# Designing an antibody Fv against the head-to-tail stopper

This site on the head-to-tail stopper mixes aromatic and aliphatic side chains with charged ones, mostly on loops. The chemical problem is to cover the greasy surfaces while giving nearby charges and backbone groups suitable partners.

Target sequence: MSERMVRTATEVSALPDGTVIASTEDCSWPERYAGMRWRKRGDSVTPLKADPYTRETYTALIRFFIDPLPAKVIEVEEA

Starting design: VH: QVQLVQSGAEVKKPGSSVKVSCKASGGTFSSYYISWVRQAPGQGLEWMGGIIPTYGTTNYAQKFQGRVTITADESTSTAYMELSSLRSEDTAVYYCARRFPKYPGSVALDVWGQGTMVTVSS VL: QSVLTQPPSVSGAPGQRVTISCTGGNSNIGGNFLVHWYQQLPGAAPKLLIYGNDKRPSGVPDRFSGSQSGTSASLAITGLQADDEADYYCQSLDLSLSSMFFGGGTQLTVL

In silico complex, binder last:
């Protein structure tokens, strides 16, 4: 696993499409988001699987994607 | 309880600027995302922009880019919205509102200020 | 014009059920961006009523419910009461405009 971190929405936006990131224990709300994985596509991110708190999948705009950061960059494990 | 208290009503001339304050109490100001939403008389709600006070990170709606400046002062738990080059169509009630993030990137606004009437006479 | 379209008005009698629609497109509701709903009583600031399509904040009674299907969302109010008379707004994000939008609002009248 890479130790590369993204800390801001701007850094997330700069990632290649298809990149997976994982929220860390240092994110702004670790009880809610630590360990969650997100796929980046264009200006949006989506959780890789249903959110454990809401039991939903959804789309988030990167410009508002704040509380799950900082996150680790993870190699894409599946297409 | 989290409360947002805004500055008082203002009457402005076209071409001038207005700066509205939004003071937060009852909670940690630095964890807030503060949005500004306006409502012209008899009209709907319009998002203007927002700020994360801890980082100073701002987001502006494209319509207001270049005319709006949103700032925050953590020491006083106060956010500010300044709108310049005022026109009569800027006459509206201006609200600040807070996001409590249930979803990442959520823009749900769960606490609202009382609103500040800004009247721009032509 | 808003990217989210609501009927300008709806009405119902006390005790009835009403629904308020919020119609968007593939770049917002149809792209799985969540819908939030607000109630604005006369002379008051808006109040969050429904978030995440169908979830109620603490203190909102279960006669208010939300749903989403395709490119549209709906707010349902059952057991209609006189003090439900208000303006109702939907809200979502739009990918193409990279921004947050409210619907145009719906005035609910209780007859």
């Amino acid at each position: 696993m890479s130790e590369r971190m993204v800390r801001t929405a701007t850094e997330v936006s700069a990632l290649p499409d298809g990149t997976v990131i994982a929220s860390t224990e240092d994110c702004s709300w670790p009880e809610r988001y630590a360990g969650m994985r997100w796929r980046k596509r264009g200006d949006s991110v989506t959780p890789l699987k249903a959110d454990p708190y809401t039991r939903e999948t959804y789309t988030a705009l990167i410009r508002f994607f704040i509380d799950p950061l900082p996150a680790k960059v993870i190699e894409v494990e599946e297409a | 309880q989290v409360q947002l208290v805004q500055s008082g009503a203002e009457v402005k001339k076209p071409g001038s600027s207005v700066k509205v304050s939004c003071k937060a109490s009852g909670g940690t100001f630095s964890s807030y995302y503060i949005s500004w939403v306006r409502q012209a008389p008899g009209q709907g709600l319009e998002w203007m922009g927002g700020i994360i006070p801890t980082y100073g990170t701002t987001n502006y709606a494209q319509k207001f880019q270049g005319r709006v400046t949103i700032t925050a002062d953590e020491s006083t738990s106060t956010a500010y919205m300044e709108l310049s080059s005022l026109r009569s169509e800027d006459t509206a009630v201006y609200y600040c509102a807070r996001r409590f993030p249930k979803y990442p990137g959520s823009v749900a606004l769960d606490v609202w200020g009382q609103g500040t009437m800004v009247t721009v006479s032509s | 014009q808003s990217v989210l379209t609501q009927p300008p008005s709806v009405s119902g009698a006390p005790g009835q059920r009403v629904t308020i629609s919020c119609t968007g497109g593939n770049s917002n509701i149809g792209g799985n961006f969540l819908v939030h709903w607000y109630q604005q009583l006369p002379g008051a600031a808006p109040k969050l009523l429904i978030y995440g399509n169908d979830k109620r904040p603490s203190g909102v009674p279960d006669r208010f419910s939300g749903s989403q299907s395709g490119t549209s969302a709906s707010l349902a109010i059952t057991g209609l009461q006189a003090d439900d008379e208000a303006d109702y707004y939907c809200q979502s994000l739009d990918l193409s405009l990279s921004s947050m939008f409210f619907g145009g609002g719906t005035q609910l009248t209780v007859l």

All structures and verdicts here come from computation, with no affinity measured. Binder residues are labelled heavy or light and numbered sequentially along each chain. Each candidate is compared with the current lead, initially the starting design.

## Candidate 1

What follows from heavy Y33T/Y103N with light L93F?

Prediction: The combination is predicted to be severely damaging. In the lead, heavy Y33 (CDR-H1) touches target F64 and I66, heavy Y103 (CDR-H3) hydrogen-bonds to target E56, and light L93 (CDR-L3) meets target L61 and F64. No reliable binding arrangement emerges, leaving the cause open.

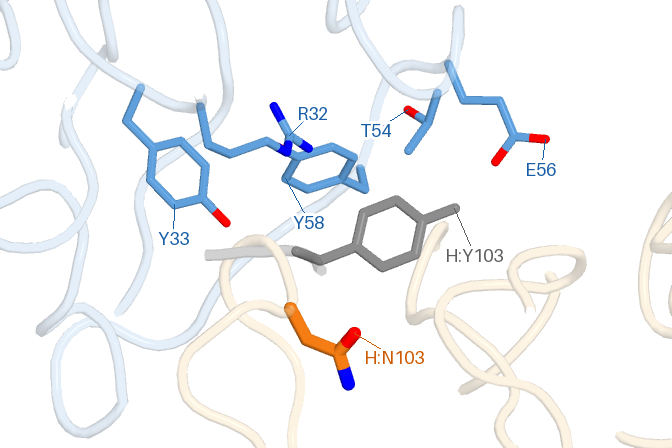
Heavy Y103N near target T54, E56 and Y58, with the old side chain gray, the new orange and target residues blue. Here and below, any dashes link polar atoms that lie close in one sampled model; some don't hold up in repeat predictions, and the text doesn't count them.

## Candidate 2

How does heavy I52N/Y103P with light N32G fare?

Prediction: This set is also predicted to be severely damaging, and cannot be placed confidently. It removes side chains contacting target I66 (heavy I52, CDR-H2), E56 (heavy Y103) and T57 and Y58 (light N32, CDR-L1). Any of these losses could matter.

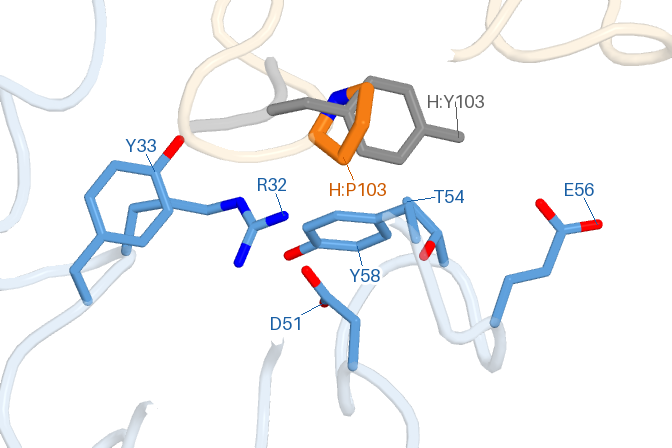
Heavy Y103P near target T54, E56 and Y58.

## Candidate 3

What does the charge reversal heavy K102E do?

Prediction: It is predicted to be tolerated, leaving the lead unchanged. Glutamate keeps the backbone hydrogen bond to target R32, adds one to target Y33 and touches target W29. Bonding through the backbone may explain the indifference to charge.

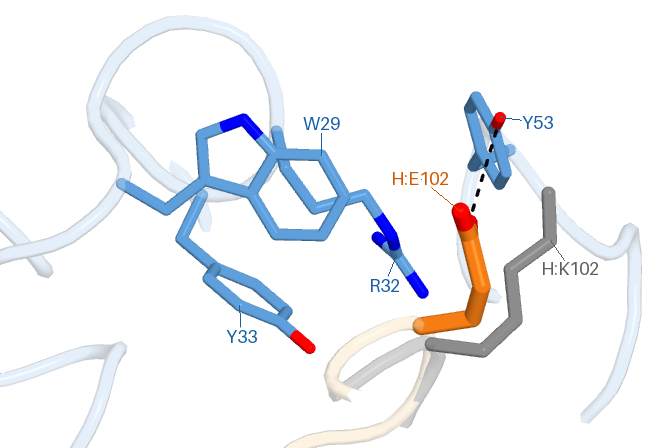
Heavy K102E with target W29, R32, Y33 and Y53.

## Candidate 4

What happens with light L93F alone?

Prediction: A severely damaging effect is predicted, with no dependable model of the complex. The space leucine occupies against target L61 and F64 is probably too tight for a rigid ring. This mutation could account for candidate 1 by itself.

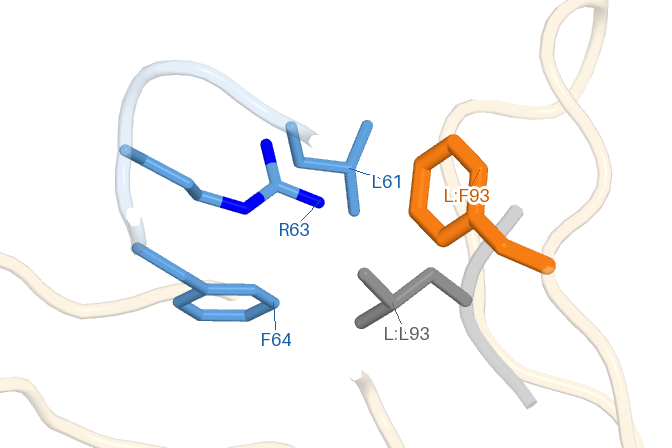
Light L93F beside target L61, R63 and F64.

## Candidate 5

How does heavy P101G with light L93V/L95R compare?

Prediction: The trio is predicted to be tolerated but is not adopted. Light V93 still meets target L61 and F64, consistent with a space suited to compact aliphatic groups. Light R95 trades nonpolar contacts for a salt bridge to target D43. Heavy G101 loses target W29 but bonds through its backbone to target Y33.

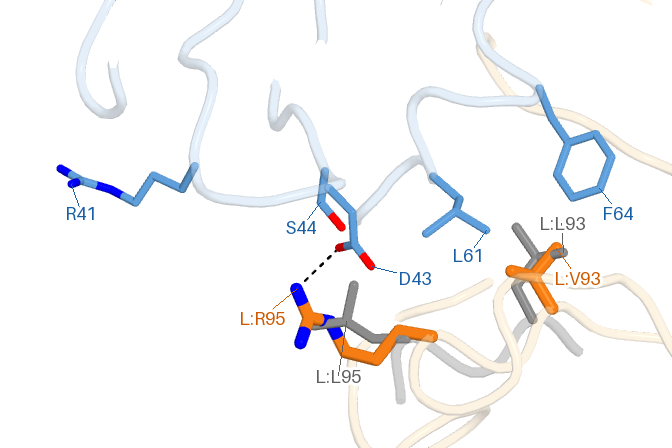
Light L93V/L95R with target D43, L61 and F64.

## Candidate 6

Does the larger ring of heavy F100W matter?

Prediction: The mutation is predicted to be tolerated, and the lead stays. Neither ring contacts the target consistently, which likely explains the lack of effect.

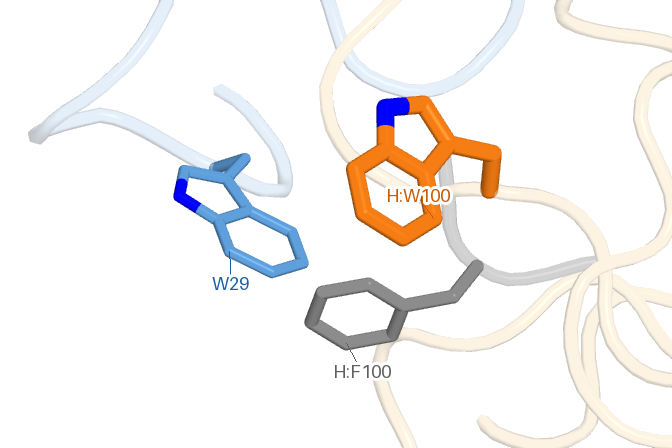
Heavy F100W near target W29.

## Candidate 7

What comes of heavy R99K/P101Y with light G52I?

Prediction: Together they are predicted to be damaging. Heavy K99 loses arginine's salt bridge to target D67, while heavy Y101 leaves target W29 to lie against D67. Light I52 (CDR-L2) only grazes the target, and heavy Y103 loses its bond to target E56. Leaving two carboxylates less well paired is a plausible cause.

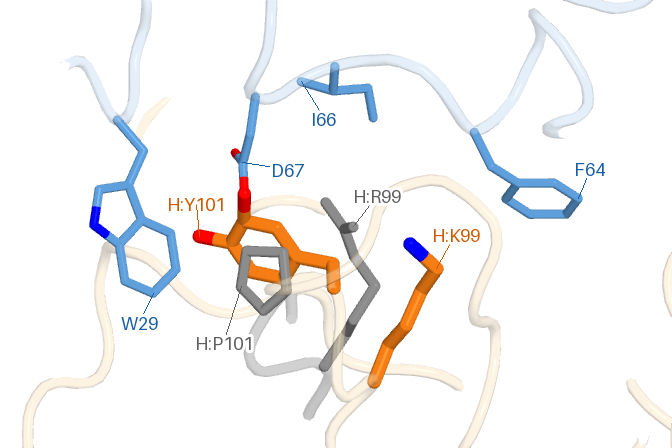
Heavy R99K/P101Y with target W29, F64, I66 and D67.

## Candidate 8

What is the effect of light S98N?

Prediction: It is predicted to be advantageous and gives the new lead. This CDR-L3 position keeps its backbone hydrogen bond to target R63 and now also touches target D43. The longer polar side chain probably supplies reach that serine lacks.

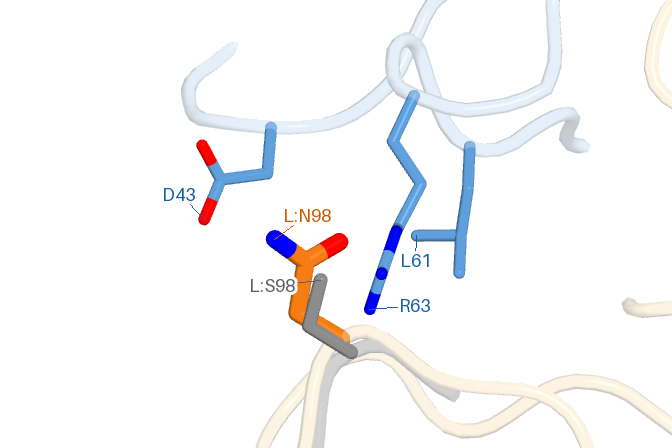
Light S98N with target D43, L61 and R63.

## Candidate 9

How does CDR-H3 respond to heavy P101S/Y103P/P104V?

Prediction: The result is predicted to be damaging. Heavy P104 sits among target Y33, W38, Y58, F65 and P68, whereas valine merely brushes the surface. Heavy P103 cannot keep tyrosine's bond to target E56, and heavy S101 loosens contact with target W29. Moving the prolines may reshape the loop.

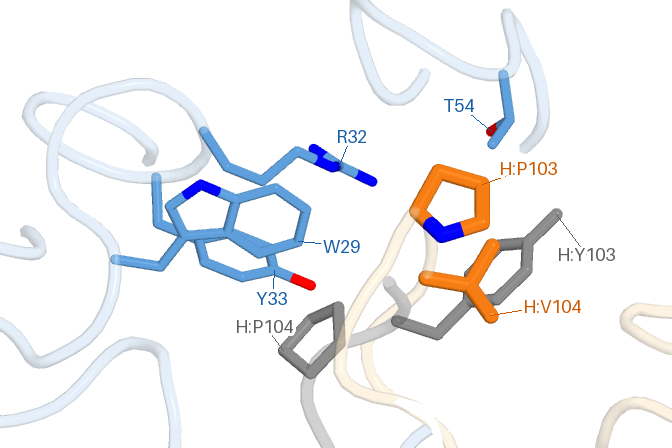
Heavy Y103P/P104V, with the old binder overlaid on the new pose, near target W29, R32, Y33 and T54.

## Candidate 10

What does heavy I52R change?

Prediction: Arginine is predicted to be tolerated and is not carried forward. It retains contact with target I66, adding a hydrogen bond to target S28 and a salt bridge to target D67. These extra contacts do not explain the unchanged outcome.

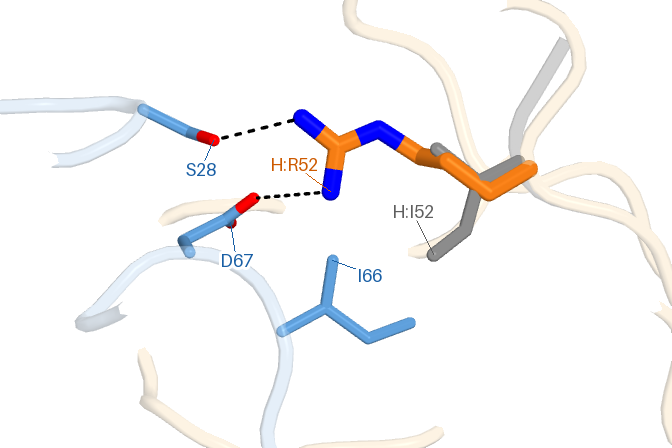
Heavy I52R with target S28, I66 and D67.

## Candidate 11

How does light G31R fare?

Prediction: This too is predicted to be tolerated, without replacing the lead. Both residues bond to target T59 through their backbone, and the added side chain finds no partner.

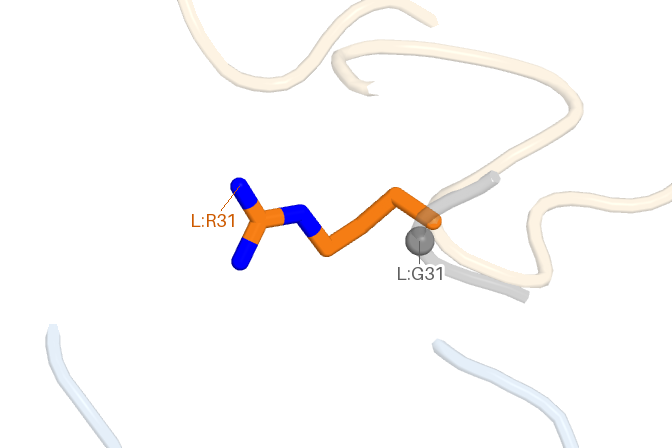
Light G31R, with no target residue close enough to draw.

## Candidate 12

What results from heavy I52M/G105L with light N32F?

Prediction: The set is predicted to be advantageous and becomes the current lead. Where glycine made only glancing contact, heavy L105 nestles against target Y33, W38, A60, F65 and P68. Heavy M52 keeps target I66. Light F32 loses a bond to target T57 but retains target Y58 and T59. Filling the hydrophobic hollow is an attractive explanation, though no mutation is isolated.

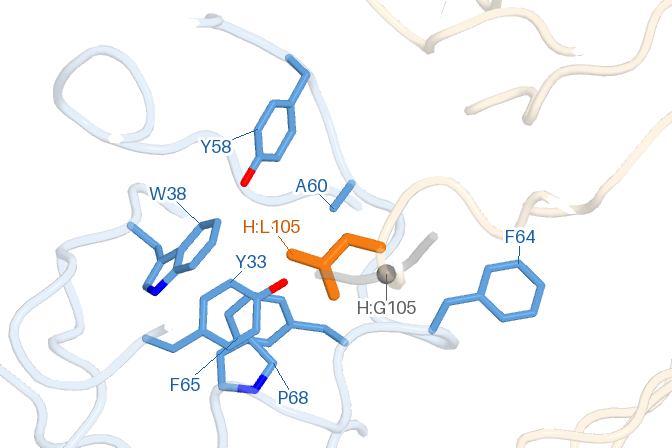
Heavy G105L among target Y33, W38, A60, F65 and P68.

## Candidate 13

What about heavy T57S/N59G/L105F?

Prediction: These mutations are predicted to be severely damaging. Heavy G59 (CDR-H2) forfeits asparagine's hydrogen bonds to target R63 and its contact with target F64. Heavy F105 exchanges target Y33 and F65 for Y58 and F64, while heavy S57 loses only a faint contact. Lost bonds, an ill-fitting ring or both may be responsible.

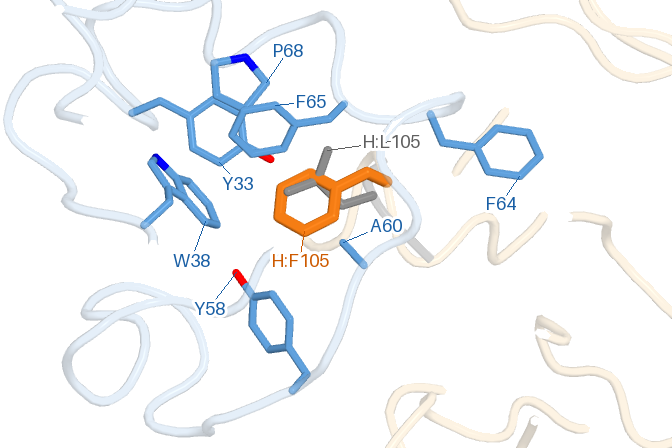
Heavy L105F among target W38, Y58, A60, F64 and P68.

## Candidate 14

How does light F32D compare?

Prediction: Aspartate is predicted to be tolerated, so phenylalanine stays. The backbone pairing with target T59 and the contact with target Y58 persist, joined by a hydrogen bond to the Y58 backbone. A ring appears optional here.

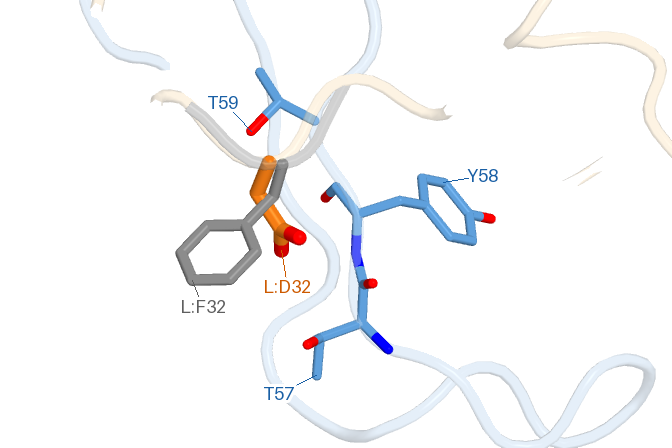
Light F32D beside target T57, Y58 and T59.

## Candidate 15

What follows from heavy Y55K with light F32Y/L34M?

Prediction: This combination is predicted to be advantageous and takes over as lead. Heavy K55 (CDR-H2) still bonds to target S28 and touches target I66, and light Y32 preserves phenylalanine's contacts. Light M34 extends from target Y58 to E56, and heavy L105 gains target Y58. Fuller coverage there may help, but the credit cannot be divided.

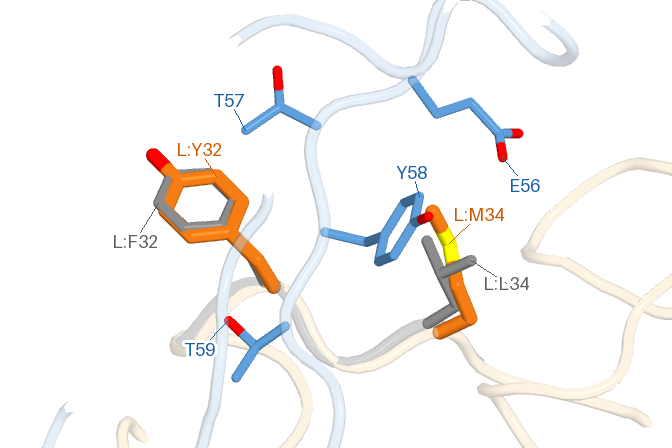
Light F32Y/L34M with target E56, T57, Y58 and T59.

## Candidate 16

How does heavy P101G with light Y32G/N98S perform?

Prediction: It is predicted to be severely damaging. Light G32 keeps its backbone pairing with target T59 but loses target Y58. Light S98 gives up target D43, undoing candidate 8. Heavy position 101 skims target W29 either way, so the light-chain losses seem the likelier cause.

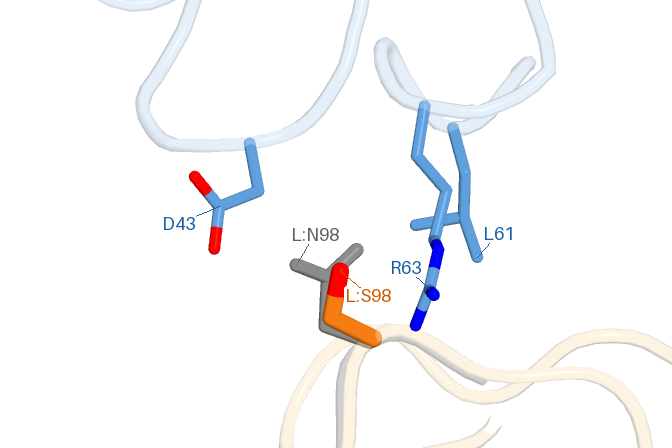
Light N98S with target D43, L61 and R63.

## What the target wants

The best design is candidate 15, carrying heavy I52M/Y55K/G105L and light N32Y/L34M/S98N. Its confidently modelled interface is predicted to be a large improvement on the start.

Final design: VH: QVQLVQSGAEVKKPGSSVKVSCKASGGTFSSYYISWVRQAPGQGLEWMGGIMPTKGTTNYAQKFQGRVTITADESTSTAYMELSSLRSEDTAVYYCARRFPKYPLSVALDVWGQGTMVTVSS VL: QSVLTQPPSVSGAPGQRVTISCTGGNSNIGGYFMVHWYQQLPGAAPKLLIYGNDKRPSGVPDRFSGSQSGTSASLAITGLQADDEADYYCQSLDLSLNSMFFGGGTQLTVL

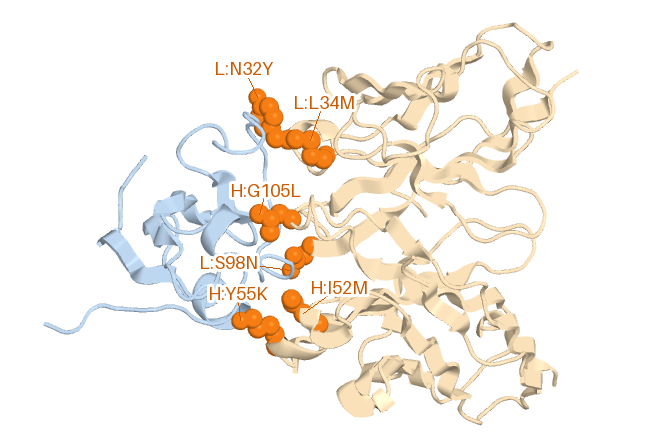
The final complex, with the target pale blue, the binder pale orange and side chains that differ from the start as orange spheres.

The predictions favor a closely fitted hydrophobic center. Heavy L105 fills the hollow around target W38 and F65, with heavy P104 alongside. Heavy Y33, W47 and V107 and light L93 surround target F64, heavy M52 covers target I66, and light Y32 and M34 cover target Y58.

At the rim, they favor keeping polar partners: heavy R99 for target D67, heavy N59 for target R63, heavy Y103 and light K55 for target E56, and light N98 beside target D43.

The clearest thing to avoid is phenylalanine at light 93. Glycine at light 32 or heavy 59, phenylalanine at heavy 105 and rearranged CDR-H3 prolines are also suspect, though tested only in combinations. New charges at heavy 52, heavy 102 or light 31 bring no predicted gain on their own.